# A minibinder on the helical face of a primase C-terminal domain-containing protein

The binder covered a mostly helical surface of a primase C-terminal domain-containing protein from Bifidobacterium longum, where charged side chains led into a proline-bearing loop.

Target sequence: SWTRTKRAREVGVGRNCTLFDEARTLAYREVRRLPDRTPASSALLREYVRRTCHEINASFPDPLPVREVNDTAKSIHKWITTRSR

Starting binder, 94 residues: MDELEKKALEYAKKVLKKINLPEAEIELKKRKELEPGTAFVFIYDIPESGGIIIVRVEKNPKTGELKVIRLAAYYGNKEDNNAVFEEFDAEKLQ

Computed backbone of the complex, before any changes:
Amino acid sequence: SWTRTKRAREVGVGRNCTLFDEARTLAYREVRRLPDRTPASSALLREYVRRTCHEINASFPDPLPVREVNDTAKSIHKWITTRSR
Amino acid sequence: MDELEKKALEYAKKVLKKINLPEAEIELKKRKELEPGTAFVFIYDIPESGGIIIVRVEKNPKTGELKVIRLAAYYGNKEDNNAVFEEFDAEKLQ
């Protein structure tokens, strides 16, 4: 209905920012639990970030497209692994 | 869990049984009410692969009818997930 459509648009404006911020926070917490930087621990973090992004996206009233979620996950993983050097 | 959420969860389980999953075992991980009294999301783990299944259930406010609006699976692979995210045609399963 009219009210539902308007509410969905307002929530959607913030979806990308919400996804990035929430997933990044959880990913930072997870990286502290991993052993030293190794290819294996980086792969574990990558899967954690991917899964976490899809879980967060599923909870939006109007979820983002899969490609956008995957791209966000790649960005978060790259940012964490580059910055933590 | 309140009575409406229990009914929505039971309906989600009924529809979920109609898909053939690559993994035999799933576990309810998260349940969330997206809009009070009208929309719920249930997220299941697939423990063997690290994947998830997403089921969104909505209630028609005029008739009280429950409907699965979205049914999707992320199967948890090591590639960019382009080939392993599957969205099911929920209309055909109901």

At the start, binder Lys29, Ile43, Asp45 and Ile52 gathered around target Glu55, while binder Tyr74 lay against target Arg50 and Arg51, and binder Arg56 reached target Pro61. Below, residues belong to the binder unless marked as the target's. All structures and effects on binding were computed with a model rather than measured.

## The strands facing target Arg51 and Glu55

The I43D mutant was expected to bind more tightly than the starting design. On strand 2, Ile43 had rested against target Glu55, whereas aspartate formed a salt bridge with target Arg51. The pose shifted, bringing Lys32 to the backbone of target Ser59 and Leu34 to target Pro61, and parting Asp45 from the like-charged target Glu55. Better charge matching probably helped, and this became the running best.

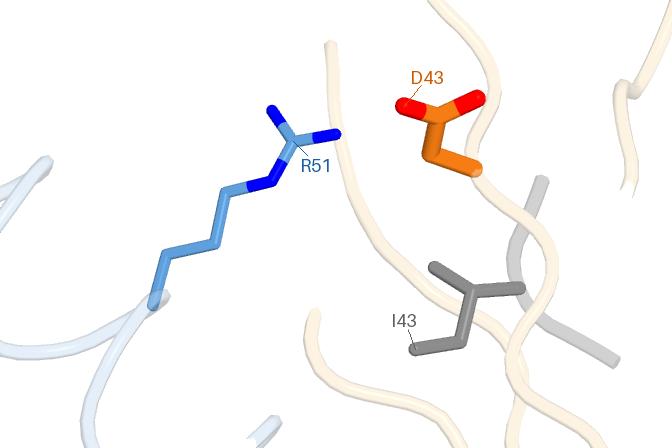
I43D beside target Arg51, with the old binder laid onto the new pose (old side chain gray, new orange, target blue). Throughout, dashed lines are the polar contacts of just the one model drawn; the text follows the consensus of the predictions, so the two can differ.

The mutant combining Y44F, G51D, R56N and N81H showed greatly reduced predicted binding, and the model could not place it reliably. Arg56 had hydrogen-bonded to the backbone of target Phe60 and Pro61, and the Gly51 backbone to target Arg51. Asparagine may have been too short to replace arginine, but no edit was isolated.

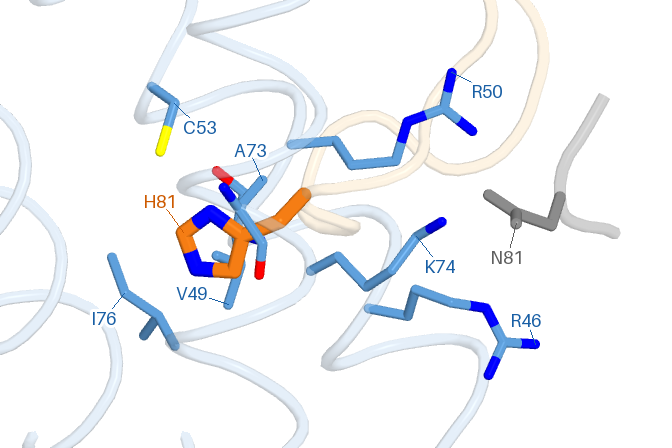
N81H laid onto the earlier pose, near target Arg46, Val49 and Arg50.

The model suggested that Y44M lowered affinity. Tyr44, on strand 2, had only grazed target Arg51, and methionine made no lasting contact. Tyr74 also stopped packing against target Glu47, so the effect may have been indirect.

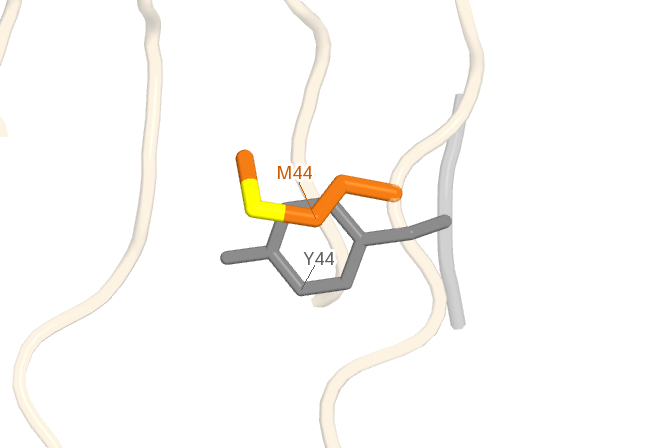
Y44M, with no target residue close enough to draw.

In predicted binding, K32Y, L34F, I52F and Y74H together were a step backward. Tyr32 packed against target Ala58 and Ser59 but lacked lysine's hydrogen bond. Phe34 added target Phe60, and Phe52 kept isoleucine's partners. His74 still hydrogen-bonded to target Glu47 but left target Arg51 and His54. The added aromatic surface apparently did not repay these losses.

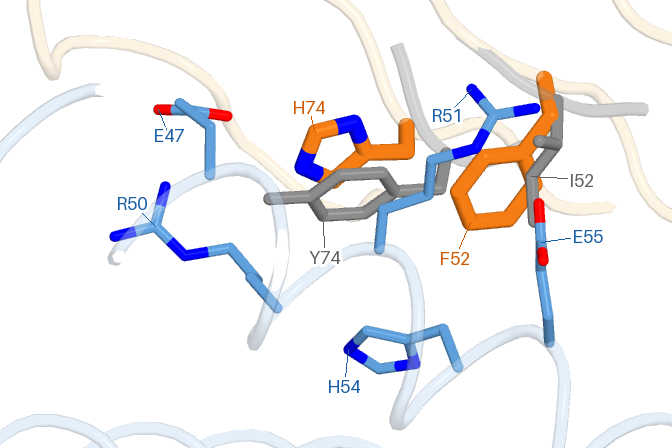
Y74H and I52F among target Glu47, Arg50, Arg51, His54 and Glu55.

When N20G, K29R, A39H and N81D entered the running best, predicted binding weakened sharply, leaving no trustworthy pose. Of the replaced residues, only Lys29 had made substantial contact, including a salt bridge with target Glu55. Arginine preserves that charge, so the old contacts offered no clear explanation.

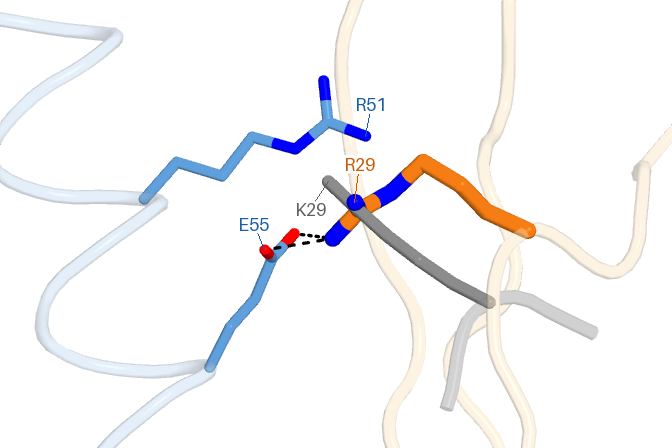
K29R near target Arg51 and Glu55.

## The rim and the target's proline loop

The Y75Q mutant was expected to bind more weakly than the running best. Neither side chain at this strand 4 position held the target, yet the pose changed. Tyrosine may have supported the binder's own structure.

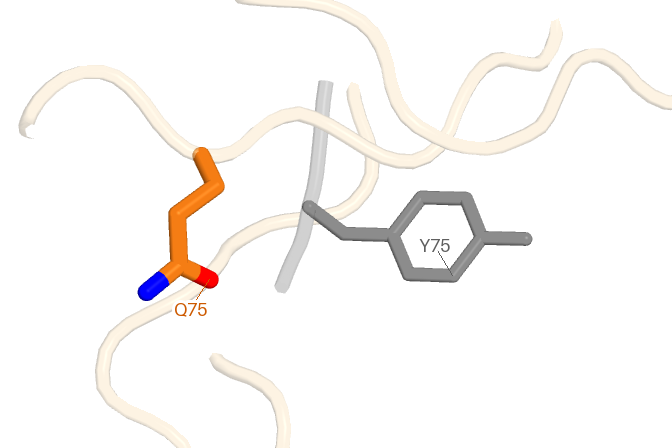
Y75Q, with the old binder laid onto the new pose and no target residue in range.

The E35S mutant showed much poorer predicted binding. Both loop residues merely brushed target Pro61. Lys32 lost its hydrogen bond to the backbone of target Ser59, but that hardly explained so large a drop.

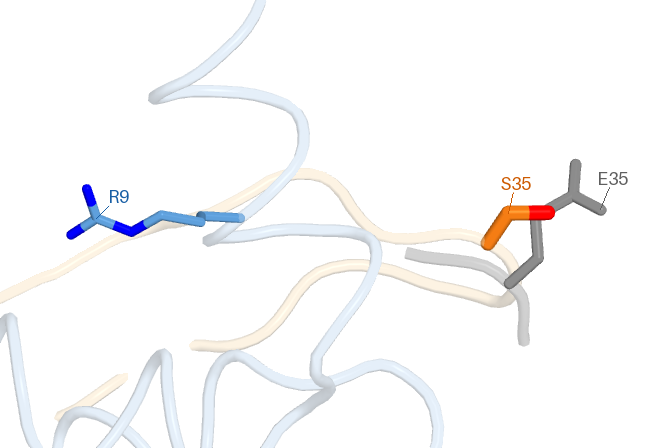
E35S with target Arg9.

The model put affinity far lower for K29Y, P36V, I52Q and R70M together, and found no dependable pose. The edits removed the charge paired with target Glu55, the isoleucine lying across target Arg51, His54 and Glu55, and the arginine against target Pro63. Any of these could have mattered.

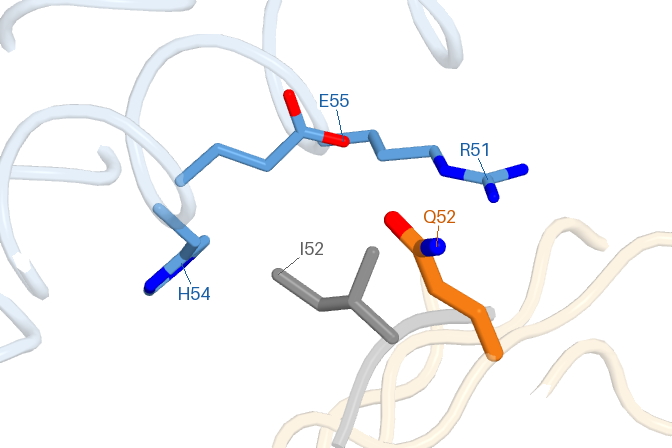
I52Q laid onto the earlier pose, beside target Arg51, His54 and Glu55.

For modelled binding, E35D, V41R, D43F and R56I were a large setback, with the binder's placement uncertain. Phenylalanine could not reproduce the Asp43 salt bridge to target Arg51, nor isoleucine the Arg56 hydrogen bonds to the target loop. Both were plausible causes, though neither was separated from its companions.

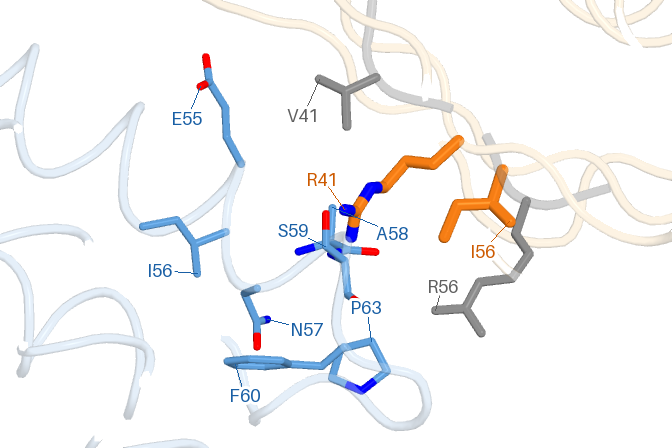
R56I and V41R laid onto the earlier pose, along target Glu55 to Phe60 and Pro63.

## The loop beside target Arg46 and Glu47

When N81L was introduced alone, predicted binding weakened. Asn81 had scarcely reached the target, while leucine packed against target Ala43 and Glu47 and made a backbone hydrogen bond to target Arg46. Elsewhere, the Asp43 salt bridge disappeared, along with some Ile52 and Tyr74 packing. The local gain may have cost the central fit.

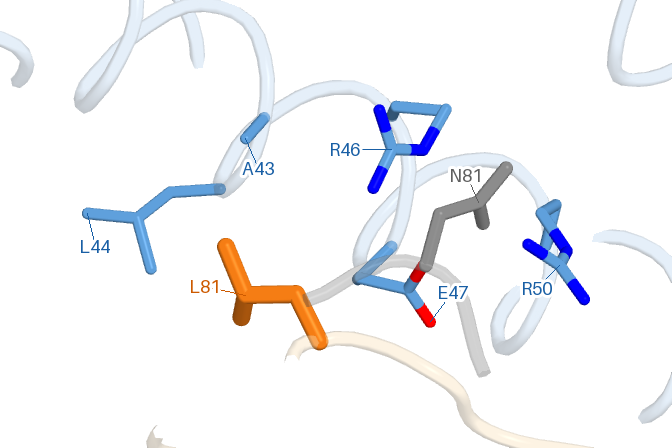
N81L among target Ala43, Leu44, Arg46, Glu47 and Arg50.

A mutant carrying I54Y, R56E, A83L and F85P was expected to bind far more weakly, and had no convincing pose. Ile54 had covered target Ala58, and Phe85 target His54 and Val66. Proline may have disturbed strand 5, and glutamate could not donate arginine's hydrogen bonds to the target backbone.

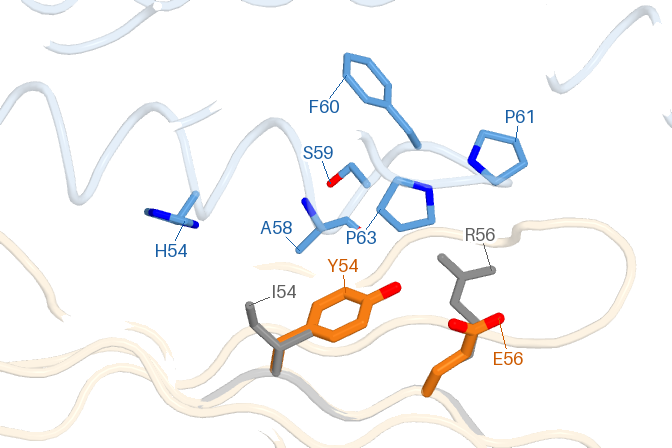
R56E and I54Y laid onto the earlier pose, near target His54, Ala58, Phe60 and Pro61.

The A83G mutant showed improved predicted binding and became the running best. Its backbone hydrogen bond moved from target Arg50 to target Glu47, and Asn81 gained one to target Arg46. Glycine's flexibility may have let the loop settle. Lys29 no longer sat near the like-charged target Arg51, although the Asp43 salt bridge and Tyr74 packing against target Glu47 were lost.

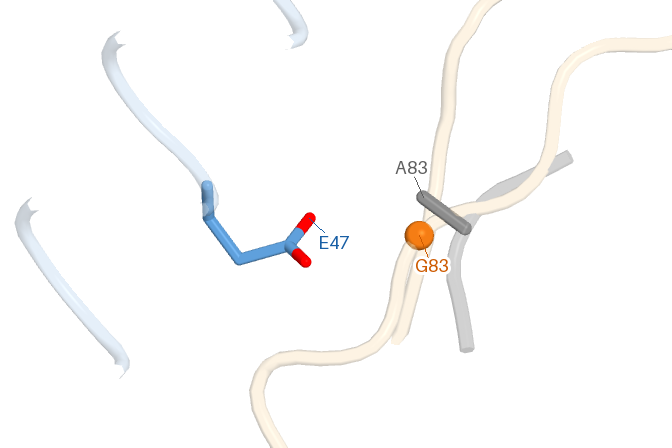
A83G beside target Glu47.

## The strands near target Ala58 and Ser59

The model suggested that K32E left affinity far below that of the running best, now carrying I43D and A83G. Lys32, on strand 1, only skimmed target Ser59 at this stage, and the mutant had no reliable pose. Charge reversal may have been unfavorable, but that faint contact did not explain the loss.

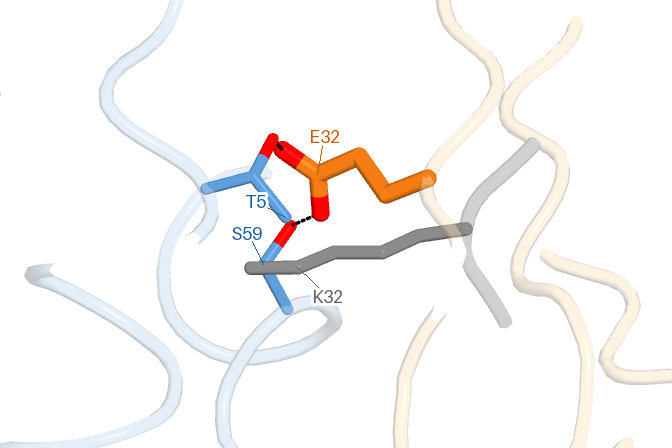
K32E with target Thr5 and Ser59.

In predicted binding, V41Y was a long step backward. Val41 had sat against target Glu55, and no credible complex emerged with tyrosine. The ring was probably too bulky for this part of strand 2.

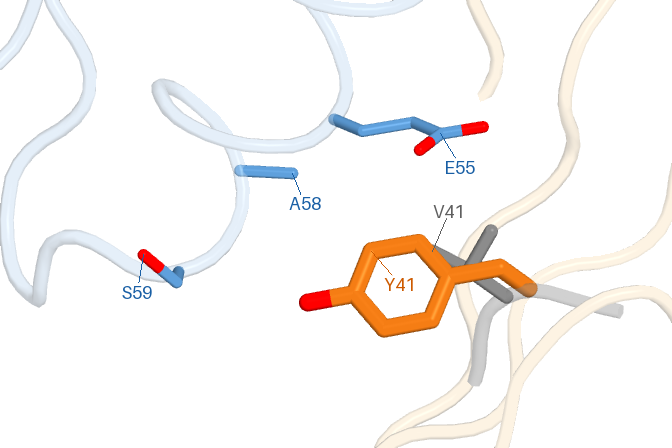
V41Y near target Glu55, Ala58 and Ser59.

With A39S in the running best, computed binding fell steeply and the pose became uncertain. Ala39 had made only glancing contact with target Ala58. A hydroxyl might have been poorly accommodated, but the contacts left the result unexplained.

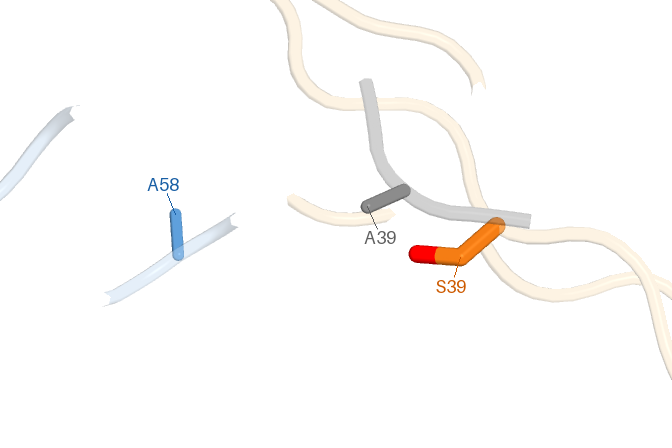
A39S laid onto the earlier pose, beside target Ala58.

## The sheet around target Arg50 and Arg51

The mutant with E35F, I54Y, Y74N and G83P was expected to bind much more weakly, and could not be positioned with confidence. Asparagine removed the ring lying against target Arg50, Arg51 and His54. Proline, rigid and lacking an amide hydrogen, may have disrupted the Gly83 backbone bond to target Glu47. The individual effects remained unknown.

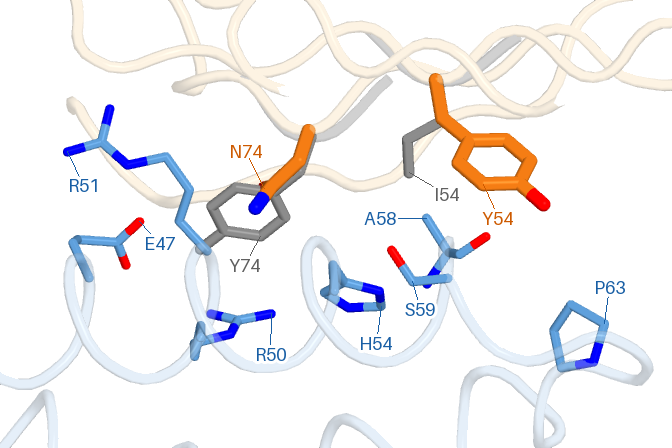
Y74N and I54Y laid onto the earlier pose, near target Arg50, Arg51, His54 and Ala58.

The I46T mutant showed essentially unchanged predicted binding. Neither residue at this strand 2 position engaged the target steadily, and the edit was not kept.

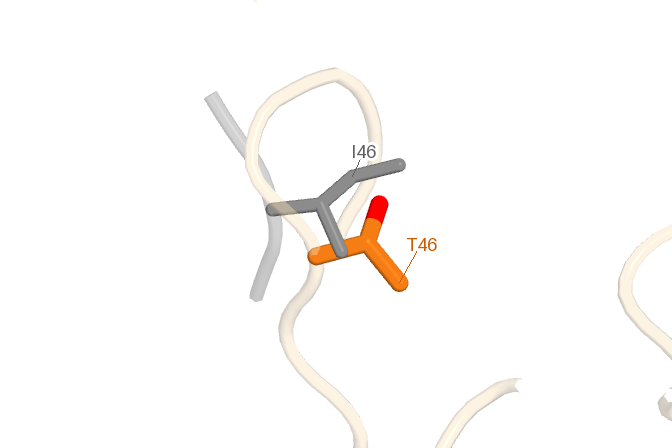
I46T, with no target residue near enough to show.

The model suggested that G50S, E58A, Y74F and N81L together raised affinity, and all were carried forward. Phe74 gave up tyrosine's hydrogen bonds to target Glu47 and Arg50 but stayed against target Arg50, Arg51 and His54, suggesting that the hydroxyl was dispensable. Leu81 kept target Ala43 and traded a backbone bond to target Arg46 for packing against target Leu44. Ser50, like glycine, only grazed target Arg51, and position 58 made no steady contact. No edit could take sole credit, and the earlier predicted loss with N81L alone suggested that context mattered.

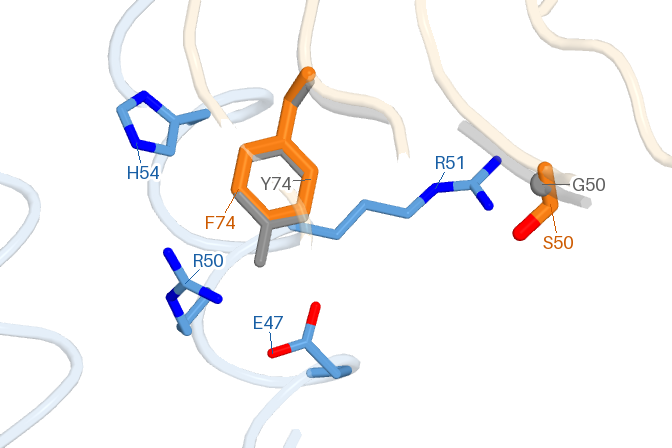
Y74F and G50S with target Glu47, Arg50, Arg51 and His54.

In predicted binding, K30H, K32E, V41K and F74D fell far behind this new running best. Lys41 formed a salt bridge with target Glu55, and Asp74 paired with target Arg50 and Arg51. However, positions 30 and 32 lost their hydrogen bonds to target Ser59, and position 32 its salt bridge with target Glu10. Position 74 no longer packed against target Arg50 or His54, and Leu34 left target Pro61. The new charge pairs apparently could not compensate.

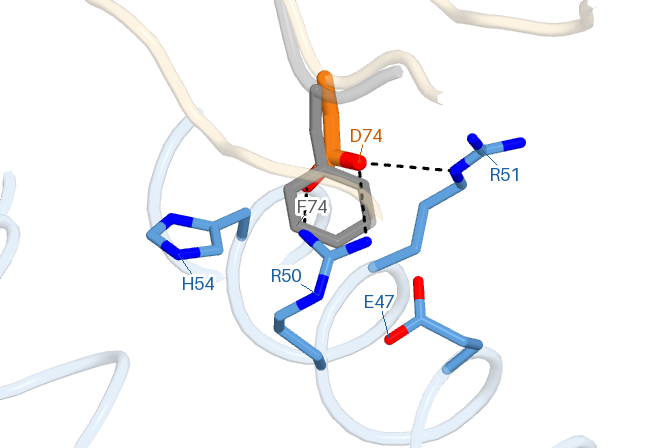
F74D among target Glu47, Arg50, Arg51 and His54.

## The whole interface

The best design carried I43D, G50S, E58A, Y74F, N81L and A83G. It was predicted to bind far better than the start, with a confidently modelled interface.

Final sequence: MDELEKKALEYAKKVLKKINLPEAEIELKKRKELEPGTAFVFDYDIPESSGIIIVRVAKNPKTGELKVIRLAAFYGNKEDLNGVFEEFDAEKLQ

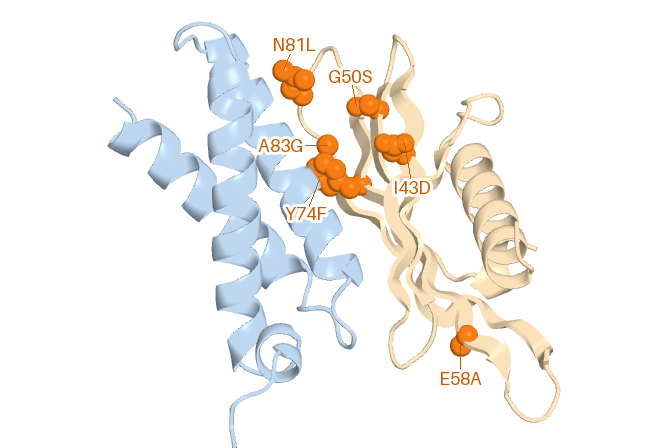
The final complex, with the target pale blue, the binder pale orange and side chains that differ from the start as orange spheres.

The predictions favored nonpolar side chains across the target's charged helix: Phe74 against target Arg50, Arg51 and His54, Ile52 and compact Val41 against target Glu55, Ile54 against target Ala58, and Phe85 against target His54 and Val66. They also favored flexible glycine at position 83, and accepted Leu81 beside target Ala43 and Leu44 only in company with other edits.

Around this packing, the preferred design placed acidic Asp43 opposite target Arg51, and basic Lys29 and Lys32 opposite target Glu55 and Glu10, respectively. Long hydrogen-bond donors held the end of the helix and the loop, with Lys30 and Lys32 at target Ser59 and Arg56 at the backbone of target Phe60 and Pro61. Only I43D and A83G were predicted gains in isolation, and many other preferences were inferred from grouped edits.

The predictions argued against an acid at position 32, a bulky ring at 41, and serine at 35 or 39, as well as combinations that replaced Arg56, put a small polar residue at 74, or put proline at 83 or 85. They also favored keeping Tyr44 and Tyr75, however little those residues touched the target.